# A Helical Minibinder on the Aromatic Face of a Cold-Shock Domain

The target, a cold-shock DNA-binding domain protein from Chlorobiales: MERSKVKWFDGKKGYGFIVNPNGGEDVFVHFSAIVSEQTFKVLNQDADVEFVLEKTQKGYQAKNVRELNADTGTEVPQSGPSVAG

The starting design, a 93-residue minibinder: SKSLFNKTDKEVKRVIKRVIKRIAKKKGISASLISLKKMLRIYRERRDKFRRVGVTSVLNLVNAMSYDALDELGLLDIVDVDDLIDILLDELN

Folding the sequences together gives this model.
């Protein structure tokens, strides 16, 4: 497991980059690699993350990505996900 | 050869034309479903953003533009993004 910071993440496109903890090229992260219980799997810019770093022929990629402390600071209003008609 | 960040518009257009033909053949779809104009615009927008934010890896640019392209073309369910990335990298040498 590696730890680093999110450089940026585009929630509409579902990908972004994590600063490489070893000083190399930025690490690509796709939303499908994010471990979260939220429906939208996104990362906050500059958030601390824990992840598995993979070096592939397509570059550095992050797997099993988790934001550290993100869920403790995001207690959403519990008015429910249901729409107000 | 030159980095994807430094290729001329003519060079990139030629690469993308070849990529479109190969992806269409691999997936058995019409090449007309894959807009050259949209792919060129996506390339330029990501290249310019990456220059501004300091992302310099060609591999990261190829990853980003491949996801953007399939999303904008409505092909995420039809074309495997890894196939597009592989074909792009192959055509770039």
């Amino acid at each position: 497991m590696e730890r680093s910071k999110v450089k940026w993440f585009d929630g509409k496109k579902g990908y972004g980059f994590i600063v490489n903890p070893n000083g190399g090229e930025d690490v690509f992260v796709h939303f499908s690699a994010i471990v979260s219980e939220q429906t939208f799997k996104v990362l906050n810019q500059d958030a601390d993350v824990e992840f598995v770093l993979e070096k592939t022929q397509k570059g550095y990629q992050a797997k099993n990505v988790r934001e550290l402390n993100a869920d403790t600071g995001t207690e959403v209003p519990q008015s429910g996900p249901s729409v107000a008609g | 050869s030159k980095s994807l960040f430094n290729k001329t518009d003519k060079e990139v257009k030629r690469v993308i034309k070849r990529v479109i033909k190969r992806i269409a053949k691999k997936k058995g779809i019409s090449a007309s479903l894959i807009s050259l104009k949209k792919m060129l615009r996506i390339y330029r927008e990501r290249r310019d953003k990456f220059r501004r934010v300091g992302v310099t890896s060609v591999l990261n640019l190829v990853n980003a533009m491949s996801y953007d392209a399939l999303d904008e073309l409505g092909l995420l369910d039809i074309v495997d993004v890894d196939d597009l990335i592989d074909i792009l990298l192959d055509e770039l040498n």

The site lay across the target's β-strands, where Trp8, Tyr15, Phe17, Phe28 and His30 formed an aromatic surface. Target loops bordered it with Lys13, the acidic Glu25 and Asp26, and a segment containing Lys58 and Gly59.

In the starting design, the binder's second helix covered target Trp8 and Phe17. Its third helix crossed target Phe17, Phe28 and Tyr15, and its fourth met target Lys58.

Every structure and every effect on binding described here was computed by prediction, and none was measured. Each round applied a substitution to the best design so far, the incumbent, and compared the two.

## Round 1: N63Y

With N63Y applied, predicted binding to the target was reduced. Binder Asn63, in the third helix, had rested against target Phe28 and hydrogen-bonded to the backbone of target Lys58. The variant could not be placed reliably, but a tyrosine was probably too long to reproduce the small amide's bond.

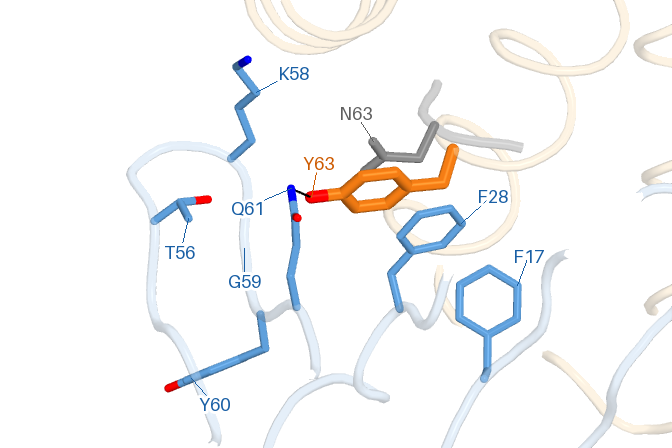
N63Y near target Phe28, Lys58 and Gly59, with the old side chain gray, the new one orange and target residues blue. Only one of the repeated predictions is pictured each time, with dashes for its possible hydrogen bonds; only those that persist from model to model count as bonds in the text.

## Round 2: N60Y

When the binder underwent N60Y, its complex was predicted to form far less readily. Binder Asn60, a helical turn before position 63, had touched target Phe17 and hydrogen-bonded to the backbone of target Asp26. No dependable arrangement emerged with tyrosine, which suggested little room for a ring.

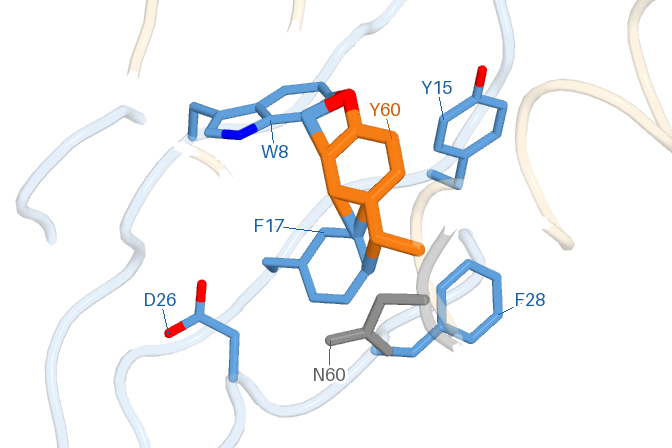
N60Y among target Trp8, Tyr15, Phe17, Asp26 and Phe28.

## Round 3: G54P

G54P made the design a looser predicted binder than the incumbent. Binder Gly54, in the loop between the second and third helices, had only grazed target Lys7 and Asp26. The variant's position was uncertain. Proline restricts the backbone, and may have excluded a loop conformation open to glycine.

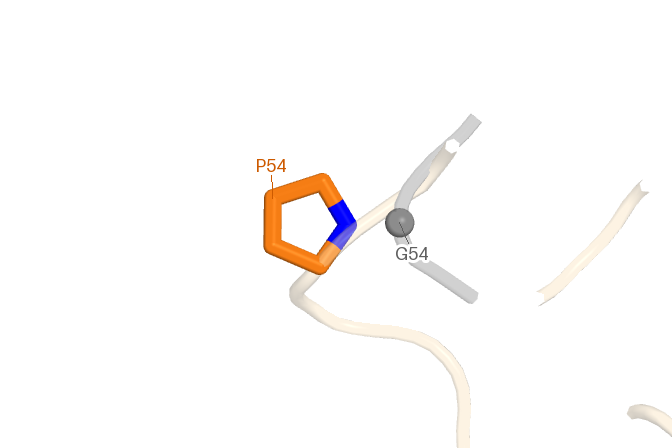
G54P, with no target residue close enough to be drawn.

## Round 4: I85E

With I85E applied, computed binding was weakened. Binder Ile85, in the fourth helix, had leaned on target Lys58. Although glutamate can pair with lysine, no trustworthy complex resulted. The position may have served as a nonpolar support for the lysine's hydrocarbon stem.

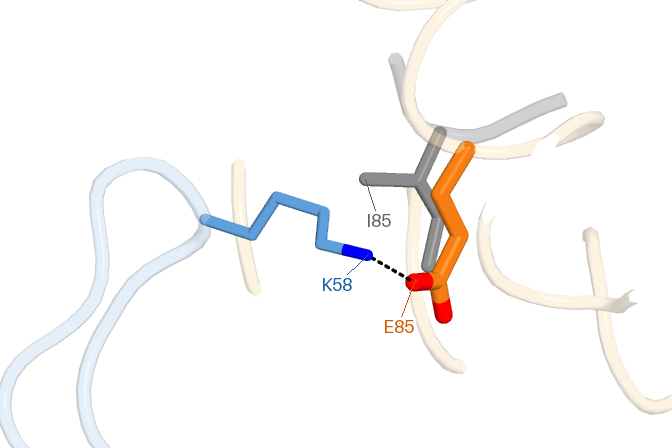
I85E beside target Lys58.

## Round 5: S57E

After S57E, the complex was expected to form less readily. Ser57, in the binder loop leading into the third helix, had lain against target Glu25 and hydrogen-bonded to it. The new contacts could not be established, but exchanging a hydroxyl for a carboxylate plausibly brought like charges together.

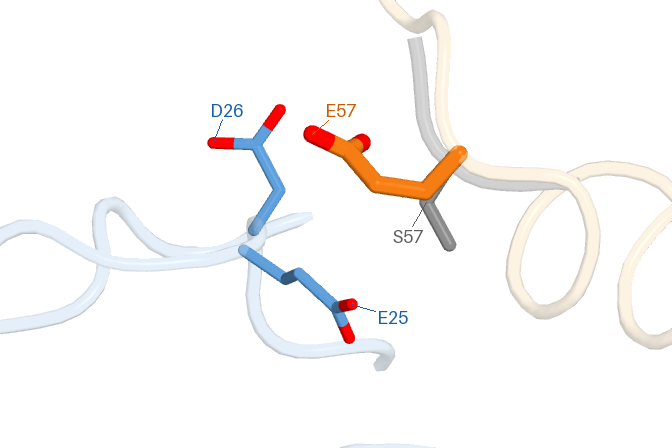
S57E beside target Glu25 and Asp26.

## Round 6: N60F

N60F gave a far looser predicted binder than the incumbent, with no well-defined placement. Phenylalanine could not supply the hydrogen bond from binder Asn60 to the backbone of target Asp26. Its resemblance to tyrosine in outcome pointed to the ring, more than the hydroxyl, as the difficulty.

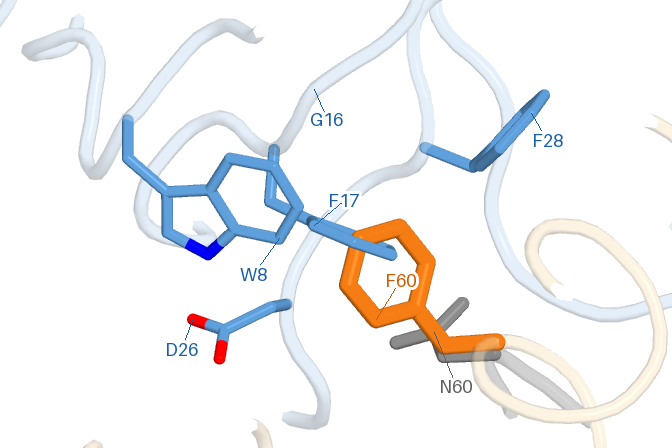
N60F laid onto the earlier design's pose, near target Phe17, Asp26 and Phe28.

## Round 7: D68Y

With D68Y applied, modelled binding was greatly reduced. Binder Asp68, in the third helix, had contacted target Lys13 and Tyr15 and hydrogen-bonded to the latter. The variant's geometry remained unresolved. A short, negatively charged acceptor presumably suited these neighbours better than a bulky phenol.

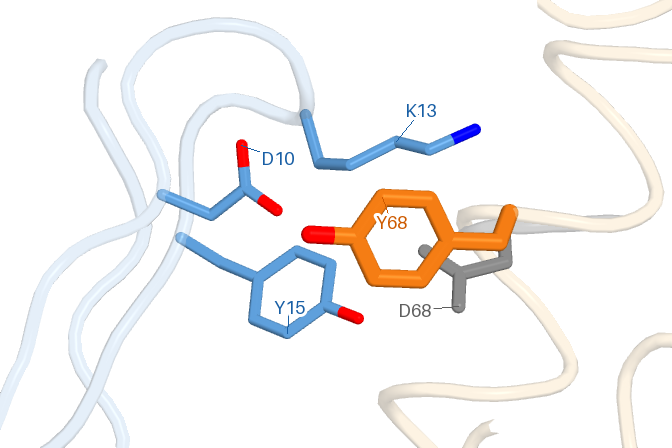
D68Y superimposed on the earlier design's pose, near target Asp10, Lys13 and Tyr15.

## Round 8: L59K

When the binder underwent L59K, its complex was predicted to form far more readily. Binder Leu59, early in the third helix, had lain against target Lys58 and Gly59. Lysine kept those contacts and added a hydrogen bond to the backbone of target Gln57, while binder Glu72 lost its salt bridge to target Lys13.

Lysine's methylene chain apparently stood in for leucine while its amine reached a polar partner, an arrangement favored despite the neighbouring positive charge. The variant became the incumbent.

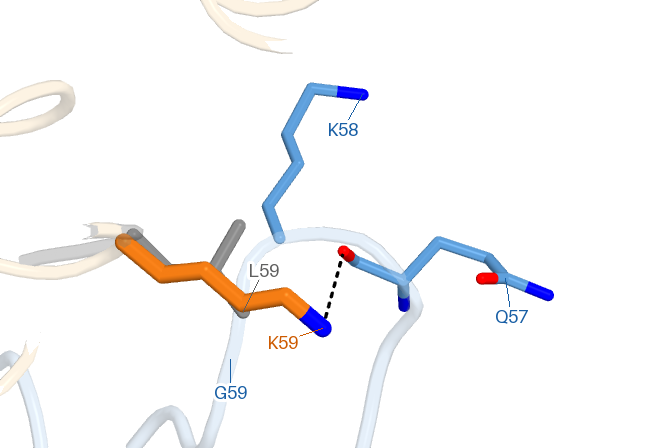
L59K beside target Gln57, Lys58 and Gly59.

## Round 9: D68P

D68P made the design a much looser predicted binder than the new incumbent, and left its placement in doubt. Like tyrosine, proline removed the binder carboxylate that had bonded to target Tyr15, a possible common cause. Lacking a backbone NH, it may also have disturbed the third helix.

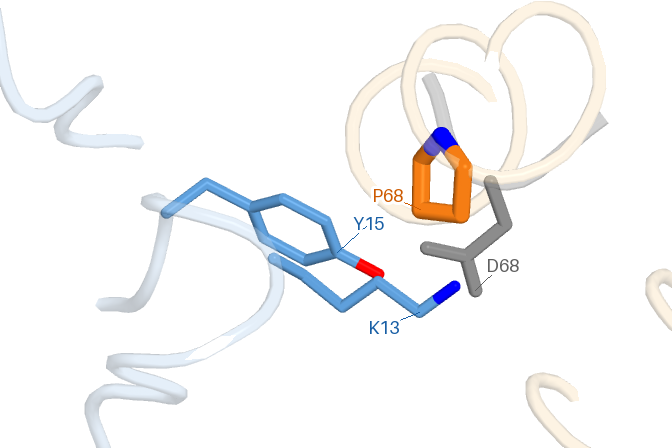
D68P laid onto the earlier design's pose, beside target Lys13 and Tyr15.

## Round 10: L89F

With L89F applied, predicted binding fell sharply. Binder Leu89, in the fourth helix, had touched target Lys58, and phenylalanine did too. Binder Asp82 exchanged its packing against that lysine for a salt bridge and a backbone hydrogen bond. These seemingly favorable contacts did not explain the decline.

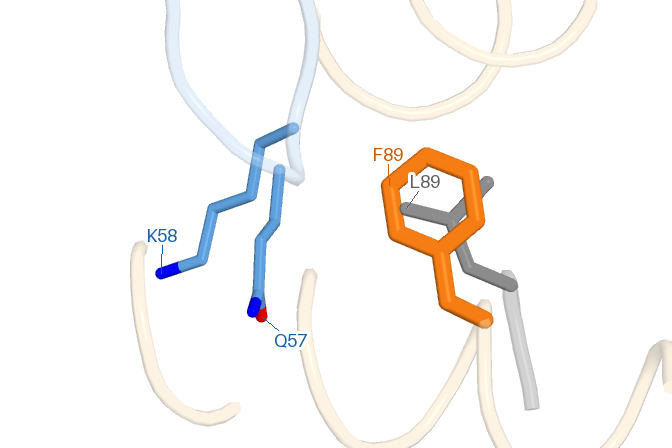
L89F beside target Gln57 and Lys58.

## Round 11: R46Y

After R46Y, the complex was expected to form much less readily, and no reliable geometry was obtained. Binder Arg46, in the second helix, had only brushed target Trp8, Asp10 and Tyr15 in the incumbent. Such light contact hardly accounted for the loss, although attraction to target Asp10 may have mattered.

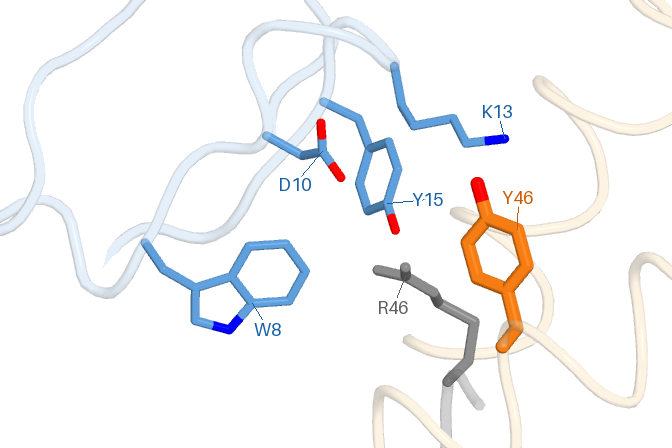
R46Y near target Trp8, Asp10, Lys13 and Tyr15.

## Round 12: K49G

K49G yielded a looser computed binder than the incumbent. Binder Lys49, in the second helix, had rested on target Trp8, whereas glycine made no lasting contact. The hydrogen bond from the backbone of binder Gly54 to target Lys7 also disappeared. Lost packing on the indole and glycine's low helix propensity may both have contributed.

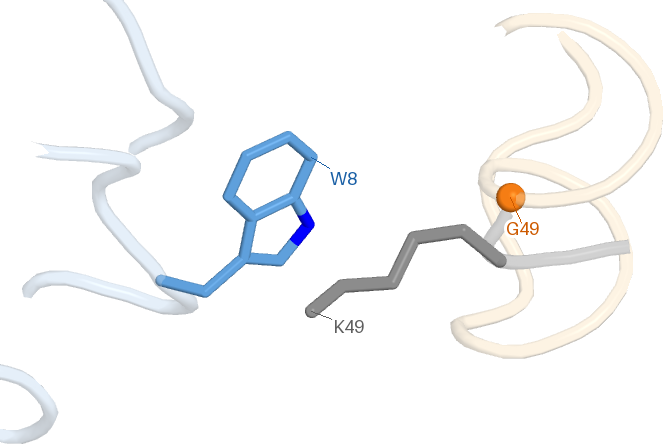
K49G beside target Trp8.

## Round 13: F50L

With F50L applied, predicted binding was greatly enhanced. Binder Phe50, in the second helix, had contacted target Trp8 and Phe17, and leucine retained both partners, so the contacts alone did not explain the gain. The smaller aliphatic side chain may have fitted more comfortably against the rings. F50L joined L59K in the incumbent.

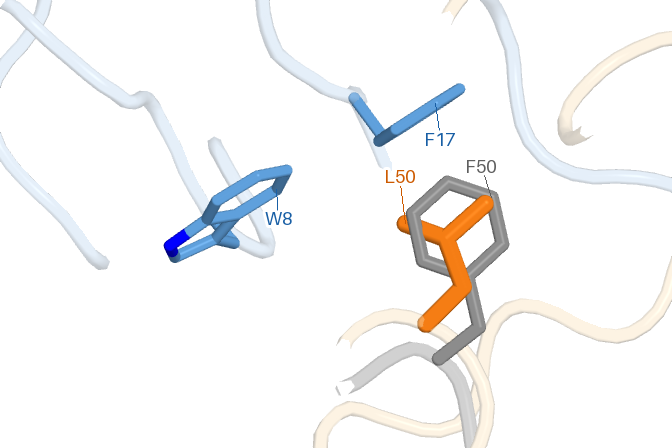
F50L beside target Trp8 and Phe17.

## Round 14: N60H

When the binder underwent N60H, its complex was predicted to form far less readily. Histidine preserved the contact with target Phe17 and the bond to the backbone of target Asp26, and added packing against target Asp26 and Phe28. Keeping the hydrogen bond was therefore insufficient. Together with tyrosine and phenylalanine, histidine suggested a strict limit on size or shape.

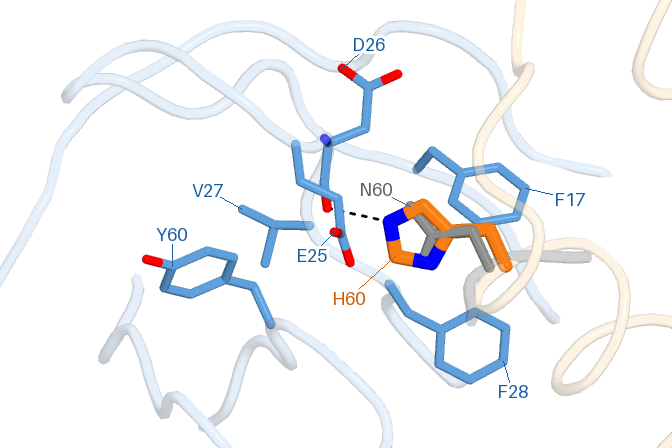
N60H near target Phe17, Asp26 and Phe28.

## Round 15: V53I

V53I made the design a tighter predicted binder than the incumbent. Binder Val53, at the end of the second helix, had touched target Trp8. Isoleucine kept that contact, while binder Leu50 ceased to touch the same ring. The extra methylene may have covered the indole more fully. V53I was carried forward with F50L and L59K.

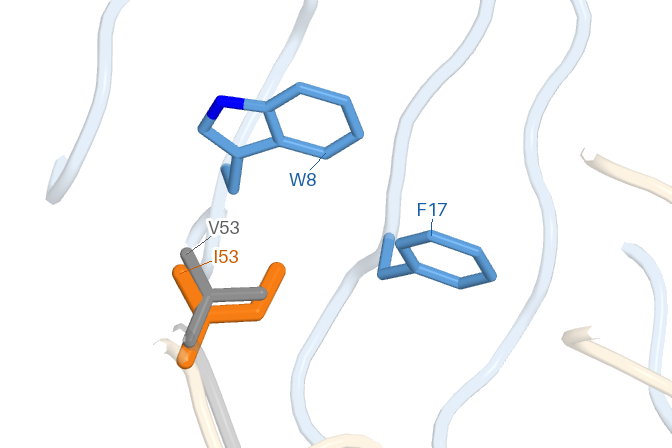
V53I near target Trp8 and Phe17.

## Round 16: L50A

With L50A applied, modelled binding was greatly reduced. Binder Leu50 had rested on target Phe17, but alanine held no persistent contact, and binder Asp71 lost a salt bridge to target Lys13. Position 50 appeared to prefer an intermediate size, long enough to reach the target yet less bulky than phenylalanine.

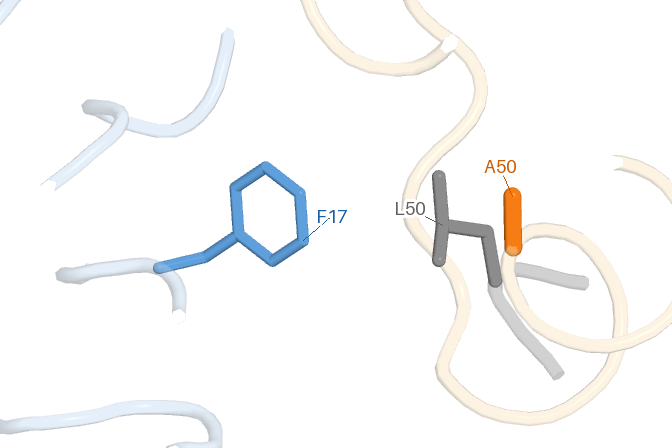
L50A near target Phe17.

## Round 17: N63F

After N63F, the complex was expected to form less readily. Phenylalanine touched target Phe28, Lys58, Gly59 and Gln61 but forfeited the hydrogen bond from binder Asn63 to the target backbone. Binder Lys59 lost contact with target Gly59, and binder Asp82 traded packing against target Lys58 for a salt bridge. Broader contact apparently could not replace a well-placed amide, in keeping with the tyrosine result.

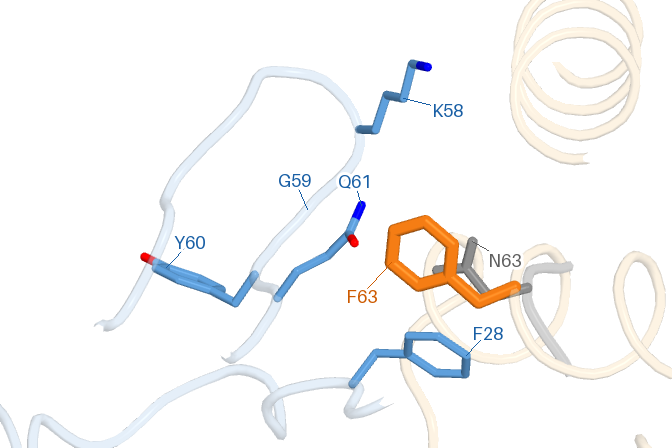
N63F among target Phe28, Lys58, Gly59, Tyr60 and Gln61.

## The final design

The best design was F50L/V53I/L59K, predicted to bind far better than the start and modelled with a confident interface.

Its sequence: SKSLFNKTDKEVKRVIKRVIKRIAKKKGISASLISLKKMLRIYRERRDKLRRIGVTSVKNLVNAMSYDALDELGLLDIVDVDDLIDILLDELN

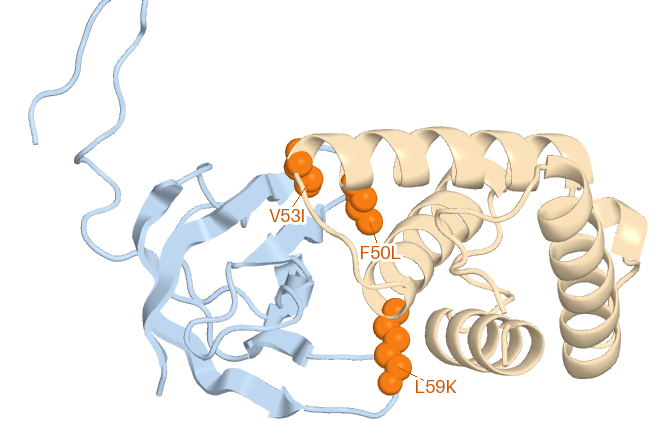
The final complex, with the target pale blue, the binder pale orange and the side chains of F50L/V53I/L59K as orange spheres.

## What the target asked of a binder

Over target Trp8 and Phe17, the predictions favored aliphatic side chains of matched size: leucine at binder position 50, isoleucine at 53 and the long chain of Lys49. Binder Ala64 and Tyr67 covered the rest of the aromatic surface, though neither was varied.

Along the third helix, they favored polar groups able to reach the target backbone: compact asparagines at 60 and 63, and lysine at 59. Binder Asp68 was preferred beside target Lys13 and Tyr15, as was binder Arg46, which in the final complex formed a salt bridge with target Asp10 and a hydrogen bond to target Tyr15. At the margins, the predictions favored small Gly54 and Ser57 in the binder loop, and nonpolar binder Ile85 and Leu89 against target Lys58.

They disfavored proline at binder positions 54 and 68, glutamate at 57 and 85, and truncation to glycine at 49 or alanine at 50. Although the site itself was aromatic, every aromatic side chain introduced into the binder, at 46, 60, 63, 68 or 89, lowered predicted binding.